A binder for this tail assembly chaperone from Alphaproteobacteria had to meet two kinds of chemistry at once. The largely helical site offered leucine, methionine and aromatic side chains to be covered, but beside them lay charged groups and exposed backbone, which are costly to bury without polar partners.

The target sequence was: MDFDDQLRRYFGTDDLTTIAPTTLEVGIDRMKVDFGMEKDSSRKFALWTLMYMFGAAPDLDVAFKSEEDREAARDFMDMMAKAAGE

The starting binder was this nanobody: QVQLVETGGGLVQPGGSLRLSCTASGYRIIAHTMNWVRQAPGKGLEWLSGIAGNVGLIYYVDSVKGRFTISRDNAKNTLYLQMNSLQPDDTAVYFCARSPDGRVRSTEFDYWGQGTQVTVSS

Modelled complex:
Amino acid sequence: MDFDDQLRRYFGTDDLTTIAPTTLEVGIDRMKVDFGMEKDSSRKFALWTLMYMFGAAPDLDVAFKSEEDREAARDFMDMMAKAAGE
Amino acid sequence: QVQLVETGGGLVQPGGSLRLSCTASGYRIIAHTMNWVRQAPGKGLEWLSGIAGNVGLIYYVDSVKGRFTISRDNAKNTLYLQMNSLQPDDTAVYFCARSPDGRVRSTEFDYWGQGTQVTVSS
């Protein structure tokens, strides 16, 4: 599921500029529920990165039990910070 | 440890402009929803504007649309509020604040700055 598919799933649109504050709130709540219920490691990580993009990702110690997943998440955050600082 | 420091407040005449800055330390502002709020004398908190996470969605309360512009410089880890066409009713202490999650239009924040006073008077 690519980013546009995730936007449509959680916000009903792939156009970020049309997301109203209430639509954002509902979508974030659904992401939190889906993240808590997700058992597949790869899908859980992908959902965490989506939540991160919207400022809604849980802390790494809460989000992931394995150190491997926490390290991958740190690598993602470092990558995004470098891109943002360019 | 998370710290937010506002600067740029002051005394300005009606119709004037000010630019507020908020420098964050202890975290990257791009990873959270950042907000500007104000508190006028004797009044409660009023949410003004927010910029949501890495995606950078921007929202304003209707009363400041067209006059106020939120922005950020991610390299400097700094949030800005450009305020134009200021009127006496804009007199308040202005705070930058971090949302505990990605929501906007909330006044539930996990970190606040000390505030900066803006006074609009002739």

All structures and binding outcomes here were predicted by computation, not measured. Residues are numbered sequentially along each chain, not by an antibody scheme. Each design was made from, and compared with, the best one so far, called the working design.

## Design 1: positions 101 and 102

Changing aspartate 101 to serine and glycine 102 to aspartate, in the binder's CDR3 loop, gave a far poorer predicted binder. Asp101 had formed a salt bridge with target Lys32, and Gly102 a backbone hydrogen bond with target Gly55. Both were lost, although Asp102 made a backbone hydrogen bond to that lysine. Either change could have been responsible, and neither was kept.

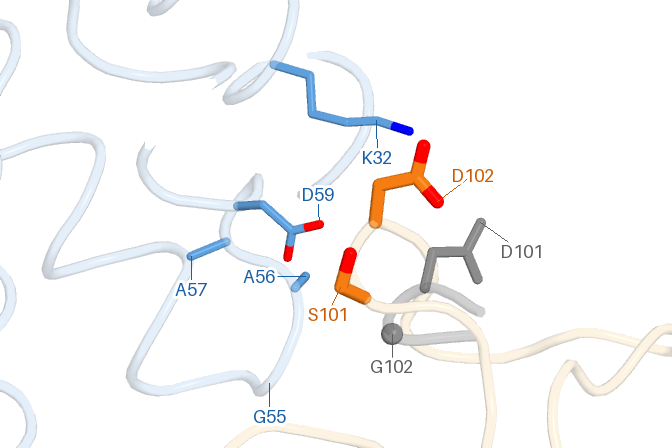
Aspartate 101 to serine and glycine 102 to aspartate near target Lys32 and Gly55, with the old binder laid onto the new pose (old side chains gray, new ones orange, target residues blue). Only one of the repeated predictions is pictured each time, with dashes for its possible hydrogen bonds; the text goes by what most predictions agree on, which may be fewer bonds.

## Design 2: position 105

Changing arginine 105 to tyrosine in CDR3 left predicted binding about the same. Both side chains rested against target Pro21, so an aromatic ring apparently added little to this contact. The starting nanobody remained the working design.

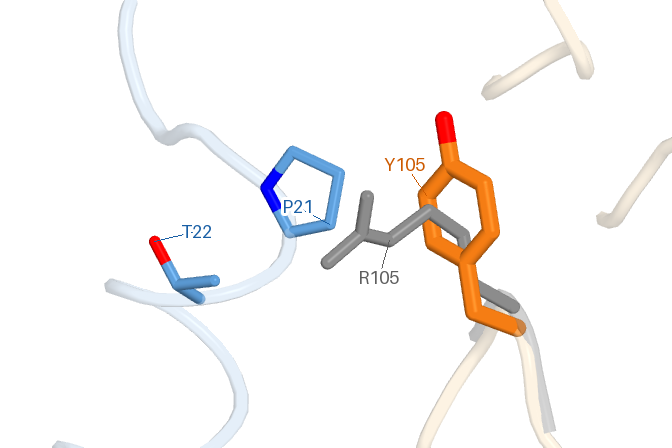
Arginine 105 to tyrosine, beside target Pro21 and Thr22.

## Design 3: positions 53 and 101

With glycine 53 to phenylalanine in CDR2 and aspartate 101 to tryptophan, the nanobody was far less likely to bind, by the model. It could no longer be placed reliably on the target. Gly53 had lain at the edge of target Met53, Phe54 and Gly55, perhaps with no room for a ring, while tryptophan removed the charge that paired with target Lys32. Both changes were dropped.

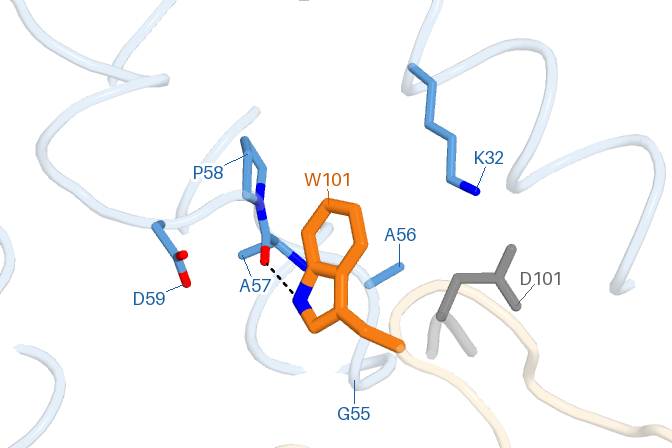
Aspartate 101 to tryptophan, with target Lys32 and the stretch from Gly55 to Asp59.

## Design 4: positions 52 and 54

Alanine 52 to glycine and asparagine 54 to leucine, both in CDR2, produced a comparable predicted binder. Leucine preserved the packing and backbone hydrogen bond with target Met53 and also reached target Met80. Glycine gave up a marginal contact with target Leu24. A gain and a loss may have cancelled, or both may have been negligible. The working design stood.

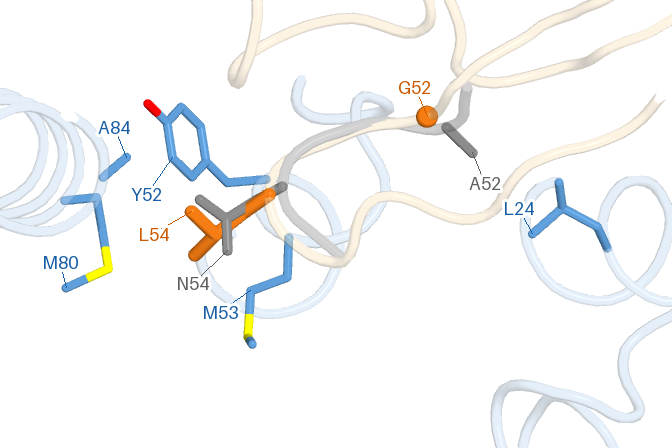
Alanine 52 to glycine and asparagine 54 to leucine, near target Leu24, Met53 and Met80.

## Design 5: positions 32 and 54

Histidine 32 to tyrosine in CDR1, together with asparagine 54 to isoleucine, made a better predicted binder. Where asparagine had packed only against target Met53, isoleucine also covered target Tyr52 and Met80 and kept the backbone hydrogen bond. A branched hydrocarbon suits such a nonpolar patch, though Tyr32, which skimmed target Gly55 and Asp59, may have contributed.

Elsewhere, the binder's framework Asn74 gained a hydrogen bond to the backbone of target Ala84. The salt bridge from binder Asp101 disappeared, suggesting that it was dispensable. Both changes entered the working design.

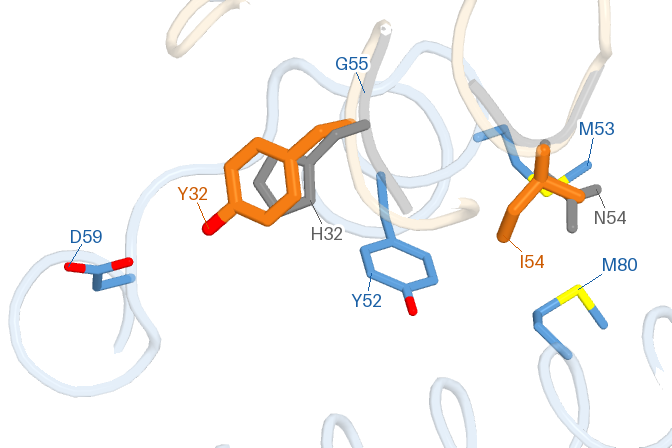
Histidine 32 to tyrosine and asparagine 54 to isoleucine, with target Tyr52, Met53, Gly55, Asp59 and Met80.

## Design 6: positions 32 and 104

The model found binding less likely after tyrosine 32 to asparagine and valine 104 to isoleucine. In CDR3, Val104 had spanned target Pro21 and Leu24, whereas the larger isoleucine held only the leucine. Asn32 fell short of target Asp59, and binder Ile30 and Arg103 lost packing against target Ala81 and Glu25, respectively. These losses plausibly outweighed the return of the Asp101 salt bridge on the binder. Neither change was kept.

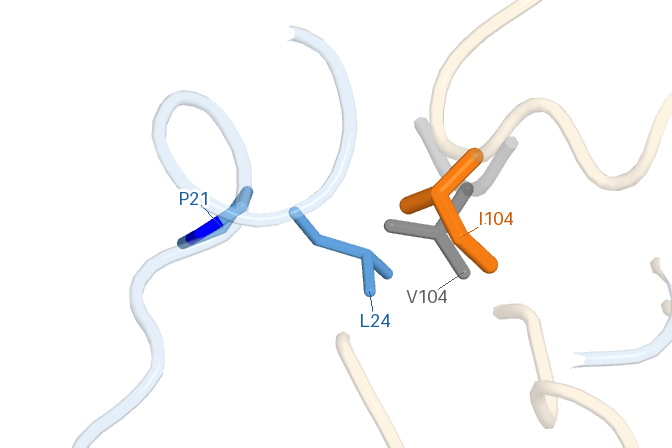
Valine 104 to isoleucine, beside target Pro21 and Leu24.

## Design 7: position 30

Changing isoleucine 30 to leucine in CDR1 left the nanobody about as likely to bind, by the model. Leucine kept the contact with target Ala81 but not Ala84. Binder Arg28 gained a salt bridge with target Asp78, while binder Asn74 lost its hydrogen bond. The exchange seemed roughly even, and Ile30 stayed.

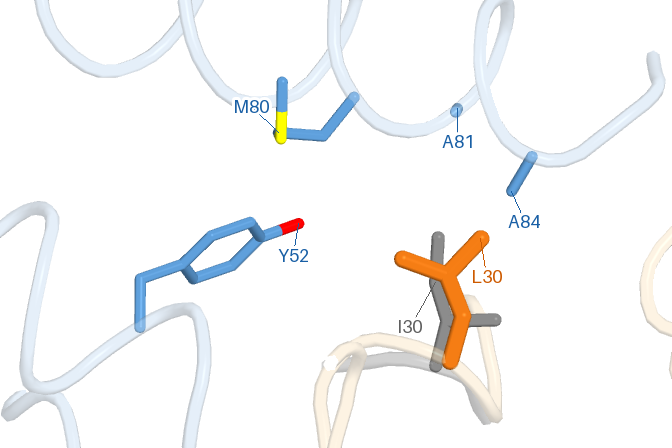
Isoleucine 30 to leucine, near target Tyr52, Met80, Ala81 and Ala84.

## Design 8: positions 32 and 33

Predicted binding was essentially unchanged by tyrosine 32 to histidine with threonine 33 to valine. Before and after, these CDR1 positions only grazed the target around Phe54 and Gly55. Tolerance of histidine hinted that Ile54 had mattered more in design 5, although valine could have masked a cost here. The working design was retained.

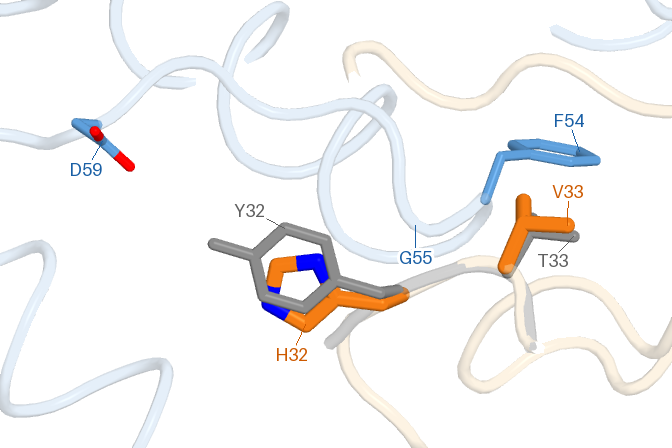
Tyrosine 32 to histidine and threonine 33 to valine, near target Phe54, Gly55 and Asp59.

## Design 9: position 102

A single change, glycine 102 to isoleucine, yielded a much poorer predicted binder. The backbone hydrogen bond with target Gly55 gave way to packing against target Leu24. Meanwhile, binder Val104 lost that leucine and binder Arg105 lost target Pro21. The added side chain appeared to displace its neighbors, so that one new contact came at the expense of established ones. Glycine stayed.

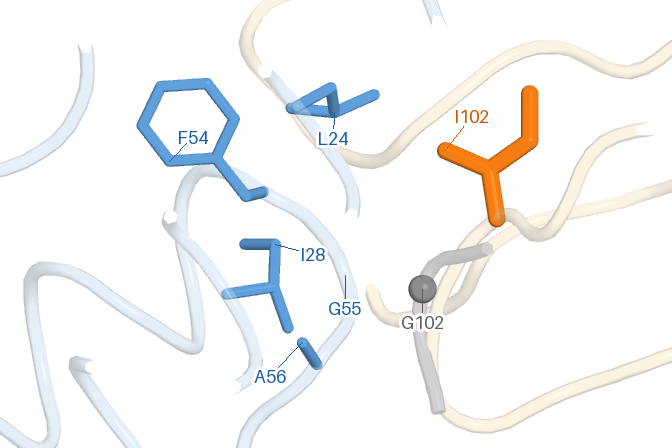
Glycine 102 to isoleucine, among target Leu24, Ile28, Phe54 and Gly55.

## Design 10: positions 55 and 102

Valine 55 to phenylalanine and glycine 102 to methionine made binding far less likely in the model. No dependable arrangement of the complex emerged. In CDR2, Val55 had nestled against target Leu16, Met53 and Phe54, and both original residues had made backbone hydrogen bonds to the target. Extra bulk at either close approach could have held the proteins apart. Both changes were discarded.

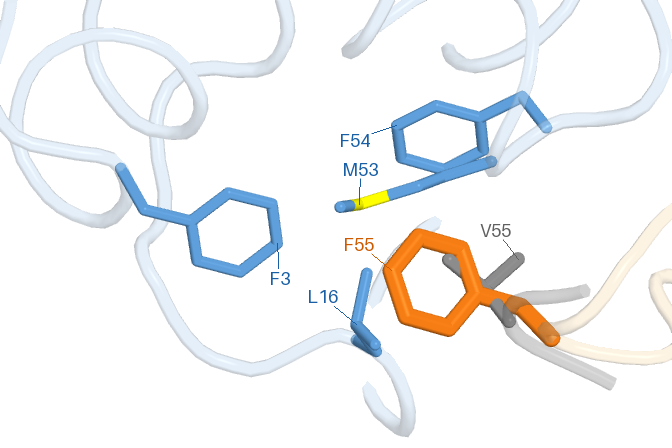
Valine 55 to phenylalanine, with target Phe3, Leu16, Met53 and Phe54.

## Design 11: positions 33 and 57

Combining threonine 33 to serine with leucine 57 to aspartate gave a far poorer predicted binder. Its position on the target was too uncertain to assign contacts. Leu57, in CDR2, had covered target Leu16 and Ile19, which could offer a carboxylate little in return for shedding water. That was a plausible cause, though the serine was not tested alone. Neither change survived.

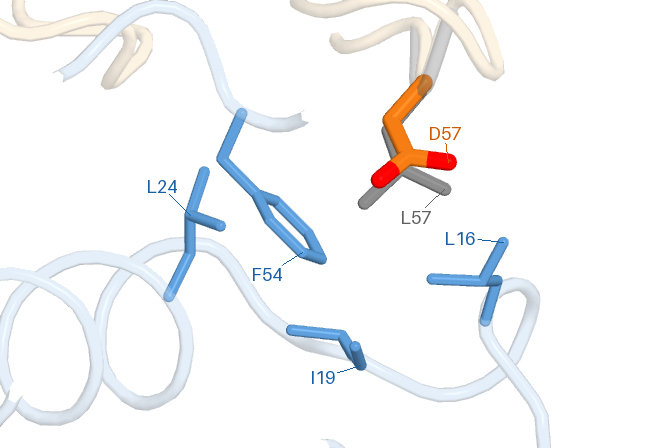
Leucine 57 to aspartate near target Leu16, Ile19, Leu24 and Phe54, with the variant laid onto the earlier design's pose.

## Design 12: position 102

With glycine 102 to tyrosine, the nanobody was much less likely to bind, by the model. The ring lay against target Glu25, Ile28, Asp29, Lys32 and Ala56, and the tyrosine hydrogen-bonded to Asp29, but the backbone bond to target Gly55 was gone. So much new contact did not explain the decline. Glycine may have allowed a loop shape or close approach that larger residues could not, and it was retained.

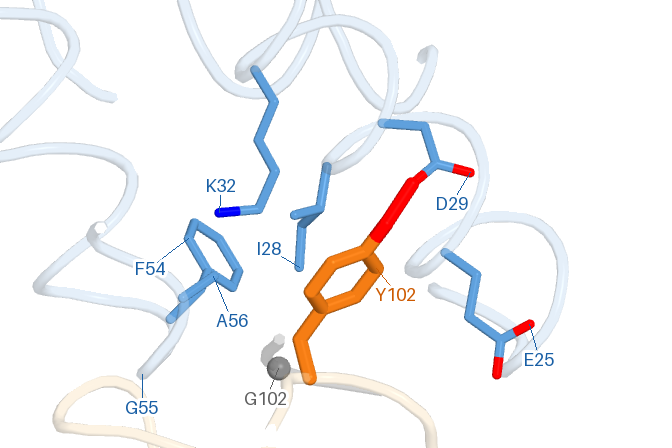
Glycine 102 to tyrosine, with target Glu25, Ile28, Asp29, Lys32 and Gly55.

## Design 13: position 33

Changing threonine 33 to isoleucine produced a better predicted binder. Like threonine, isoleucine only brushed target Phe54 and Gly55, so the benefit was probably indirect. Binder Leu57 gained packing against target Leu24 and Phe54, and binder Val104 gained a backbone hydrogen bond to target Glu25. Isoleucine, larger than the valine of design 8, may have settled the neighboring loops differently.

Binder Gly102 lost its hydrogen bond, which suggested that its value lay more in size or flexibility than in that bond. Ile33 joined the working design.

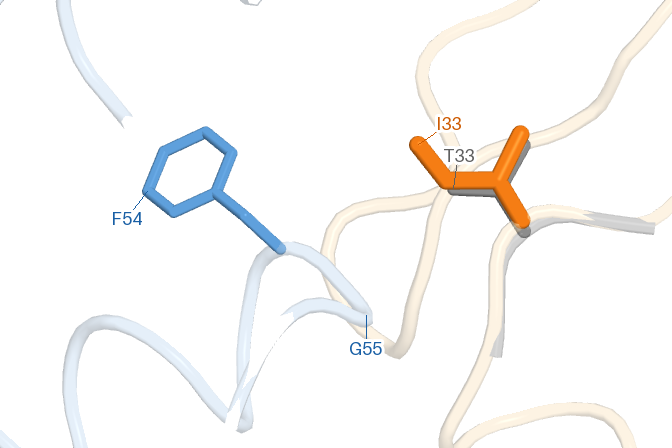
Threonine 33 to isoleucine, beside target Phe54 and Gly55.

## Design 14: positions 31 and 32

Alanine 31 to proline and tyrosine 32 to histidine resulted in a much poorer predicted binder. Proline still packed against target Tyr52, histidine lost a faint contact with target Asp59, and binder Ile30 left target Ala81. These small shifts hardly accounted for the result, though proline may have constrained the CDR1 backbone unfavorably. Both changes were set aside.

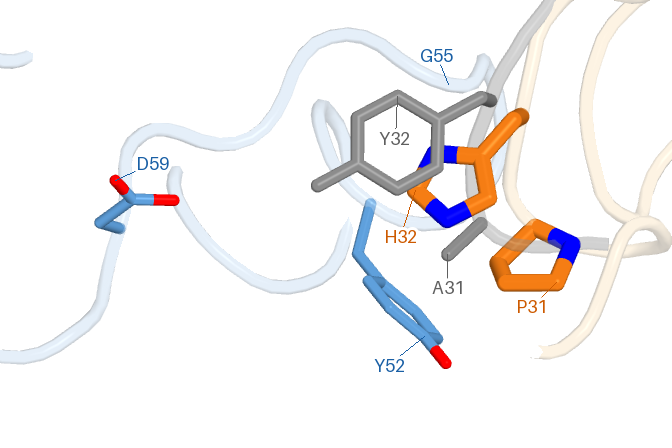
Alanine 31 to proline and tyrosine 32 to histidine, near target Tyr52, Gly55 and Asp59.

## Design 15: positions 28 and 32

After arginine 28 to leucine and tyrosine 32 to leucine, the model rated binding far less likely. Both CDR1 positions remained at the fringe of the interface, and the clear loss was the hydrogen bond from binder Asn74 to target Ala84. Designs 7 and 8 had lost it without harm, so the contacts left this drop unexplained. Arg28 and Tyr32 stayed in the working design.

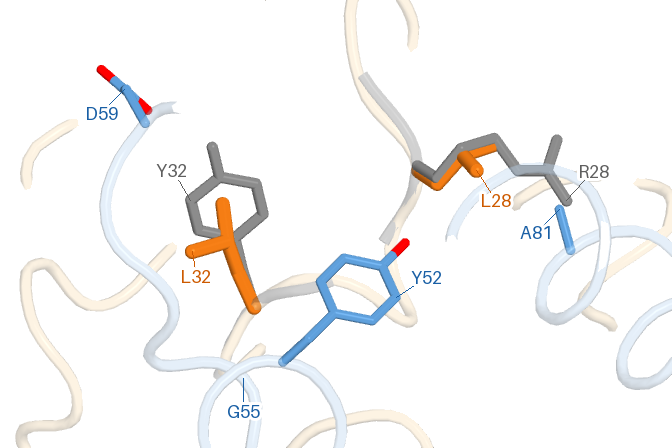
Arginine 28 to leucine and tyrosine 32 to leucine, with target Tyr52, Gly55, Asp59 and Ala81.

## Design 16: positions 53 and 59

Two CDR2 changes, glycine 53 to alanine and tyrosine 59 to phenylalanine, made a far poorer predicted binder. Without its hydroxyl, residue 59 lost the hydrogen bond to the backbone of target Ile19, and it also left target Ala20. Alanine's methyl group met target Phe54 while binder Leu57 lost contact with that ring. The missing bond, crowding or both could have been responsible, and neither change was adopted.

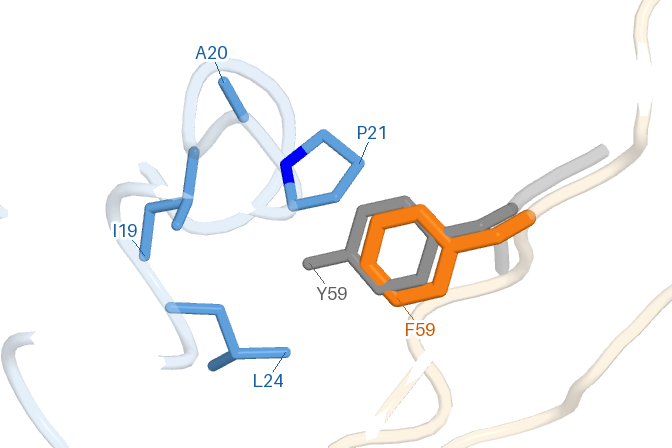
Tyrosine 59 to phenylalanine, beside target Ile19, Ala20, Pro21 and Leu24.

## Design 17: positions 31 and 55

The design carrying alanine 31 to threonine and valine 55 to leucine was much less likely to bind, by the model. Both residues kept their partners, but binder Ile54 traded target Tyr52 for Ala84, and binder Leu57 lost target Leu24. Slightly larger side chains may have disturbed a snug fit, though the contacts gave no firm explanation. The working design was unchanged.

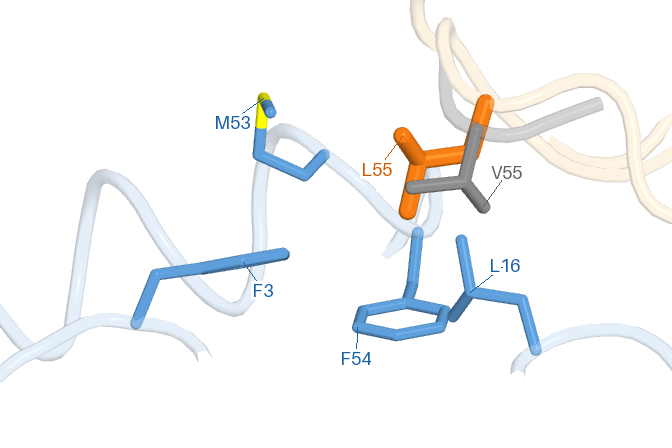
Valine 55 to leucine, among target Phe3, Leu16, Met53 and Phe54.

## Design 18: positions 105 and 109

Arginine 105 to threonine and phenylalanine 109 to leucine, both in CDR3, gave a better predicted binder. Threonine stayed against target Pro21 but gave up arginine's hydrogen bond to target Thr22, and residue 109 had no consistent target contact in either form. No new contact explained the gain. Either change might have helped the loop adopt its bound shape, and both were carried forward.

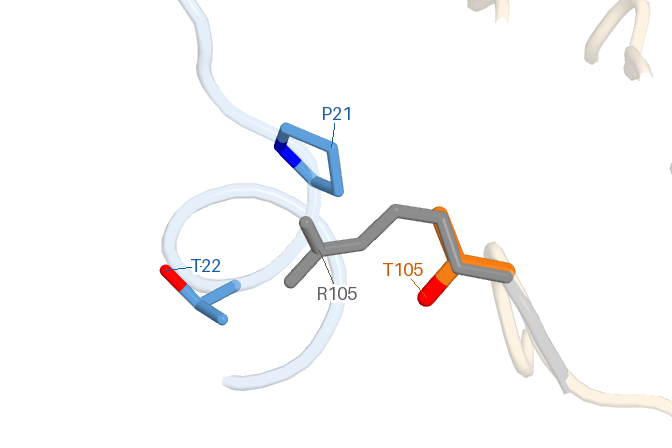
Arginine 105 to threonine, beside target Pro21 and Thr22.

## What the predictions favored

Design 18 was the best overall and a far better predicted binder than the starting nanobody. It combined histidine 32 to tyrosine, threonine 33 to isoleucine, asparagine 54 to isoleucine, arginine 105 to threonine and phenylalanine 109 to leucine.

Its sequence was: QVQLVETGGGLVQPGGSLRLSCTASGYRIIAYIMNWVRQAPGKGLEWLSGIAGIVGLIYYVDSVKGRFTISRDNAKNTLYLQMNSLQPDDTAVYFCARSPDGRVTSTELDYWGQGTQVTVSS

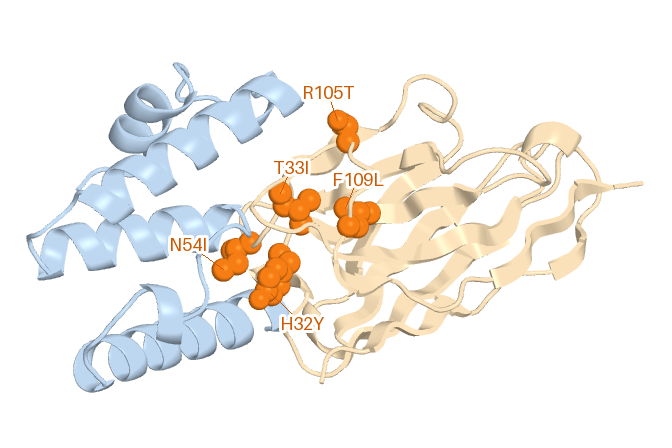
The whole final complex, with the target pale blue, the binder pale orange and the side chains that differ from the start as orange spheres.

In this confidently modelled interface, the predictions favored closely fitting aliphatic side chains in CDR2. Binder Ile54 covered target Tyr52, Met53 and Met80, binder Val55 met target Met53 and Phe54, and both made backbone hydrogen bonds with Met53. Binder Leu57 lay against target Leu16, Leu24 and Phe54. Binder Tyr59 supplied both a ring for packing and a hydroxyl for the backbone of target Ile19.

Around this core, the binder's Ile30 and small Ala31 met target Ala81 and Tyr52. CDR3 matched the charged flank, pairing Asp101 with target Lys32 and Arg103 with target Asp29, while its compact Val104 and Thr105 covered target Pro21. Isoleucine was favored at binder position 33 despite little direct contact.

The predictions argued most consistently for keeping glycine at binder position 102, since every design that replaced it fared far worse. On the weaker evidence of paired changes, they also discouraged added bulk at binder positions 31, 53 and 55, a charge at 57 and removal of the hydroxyl at 59.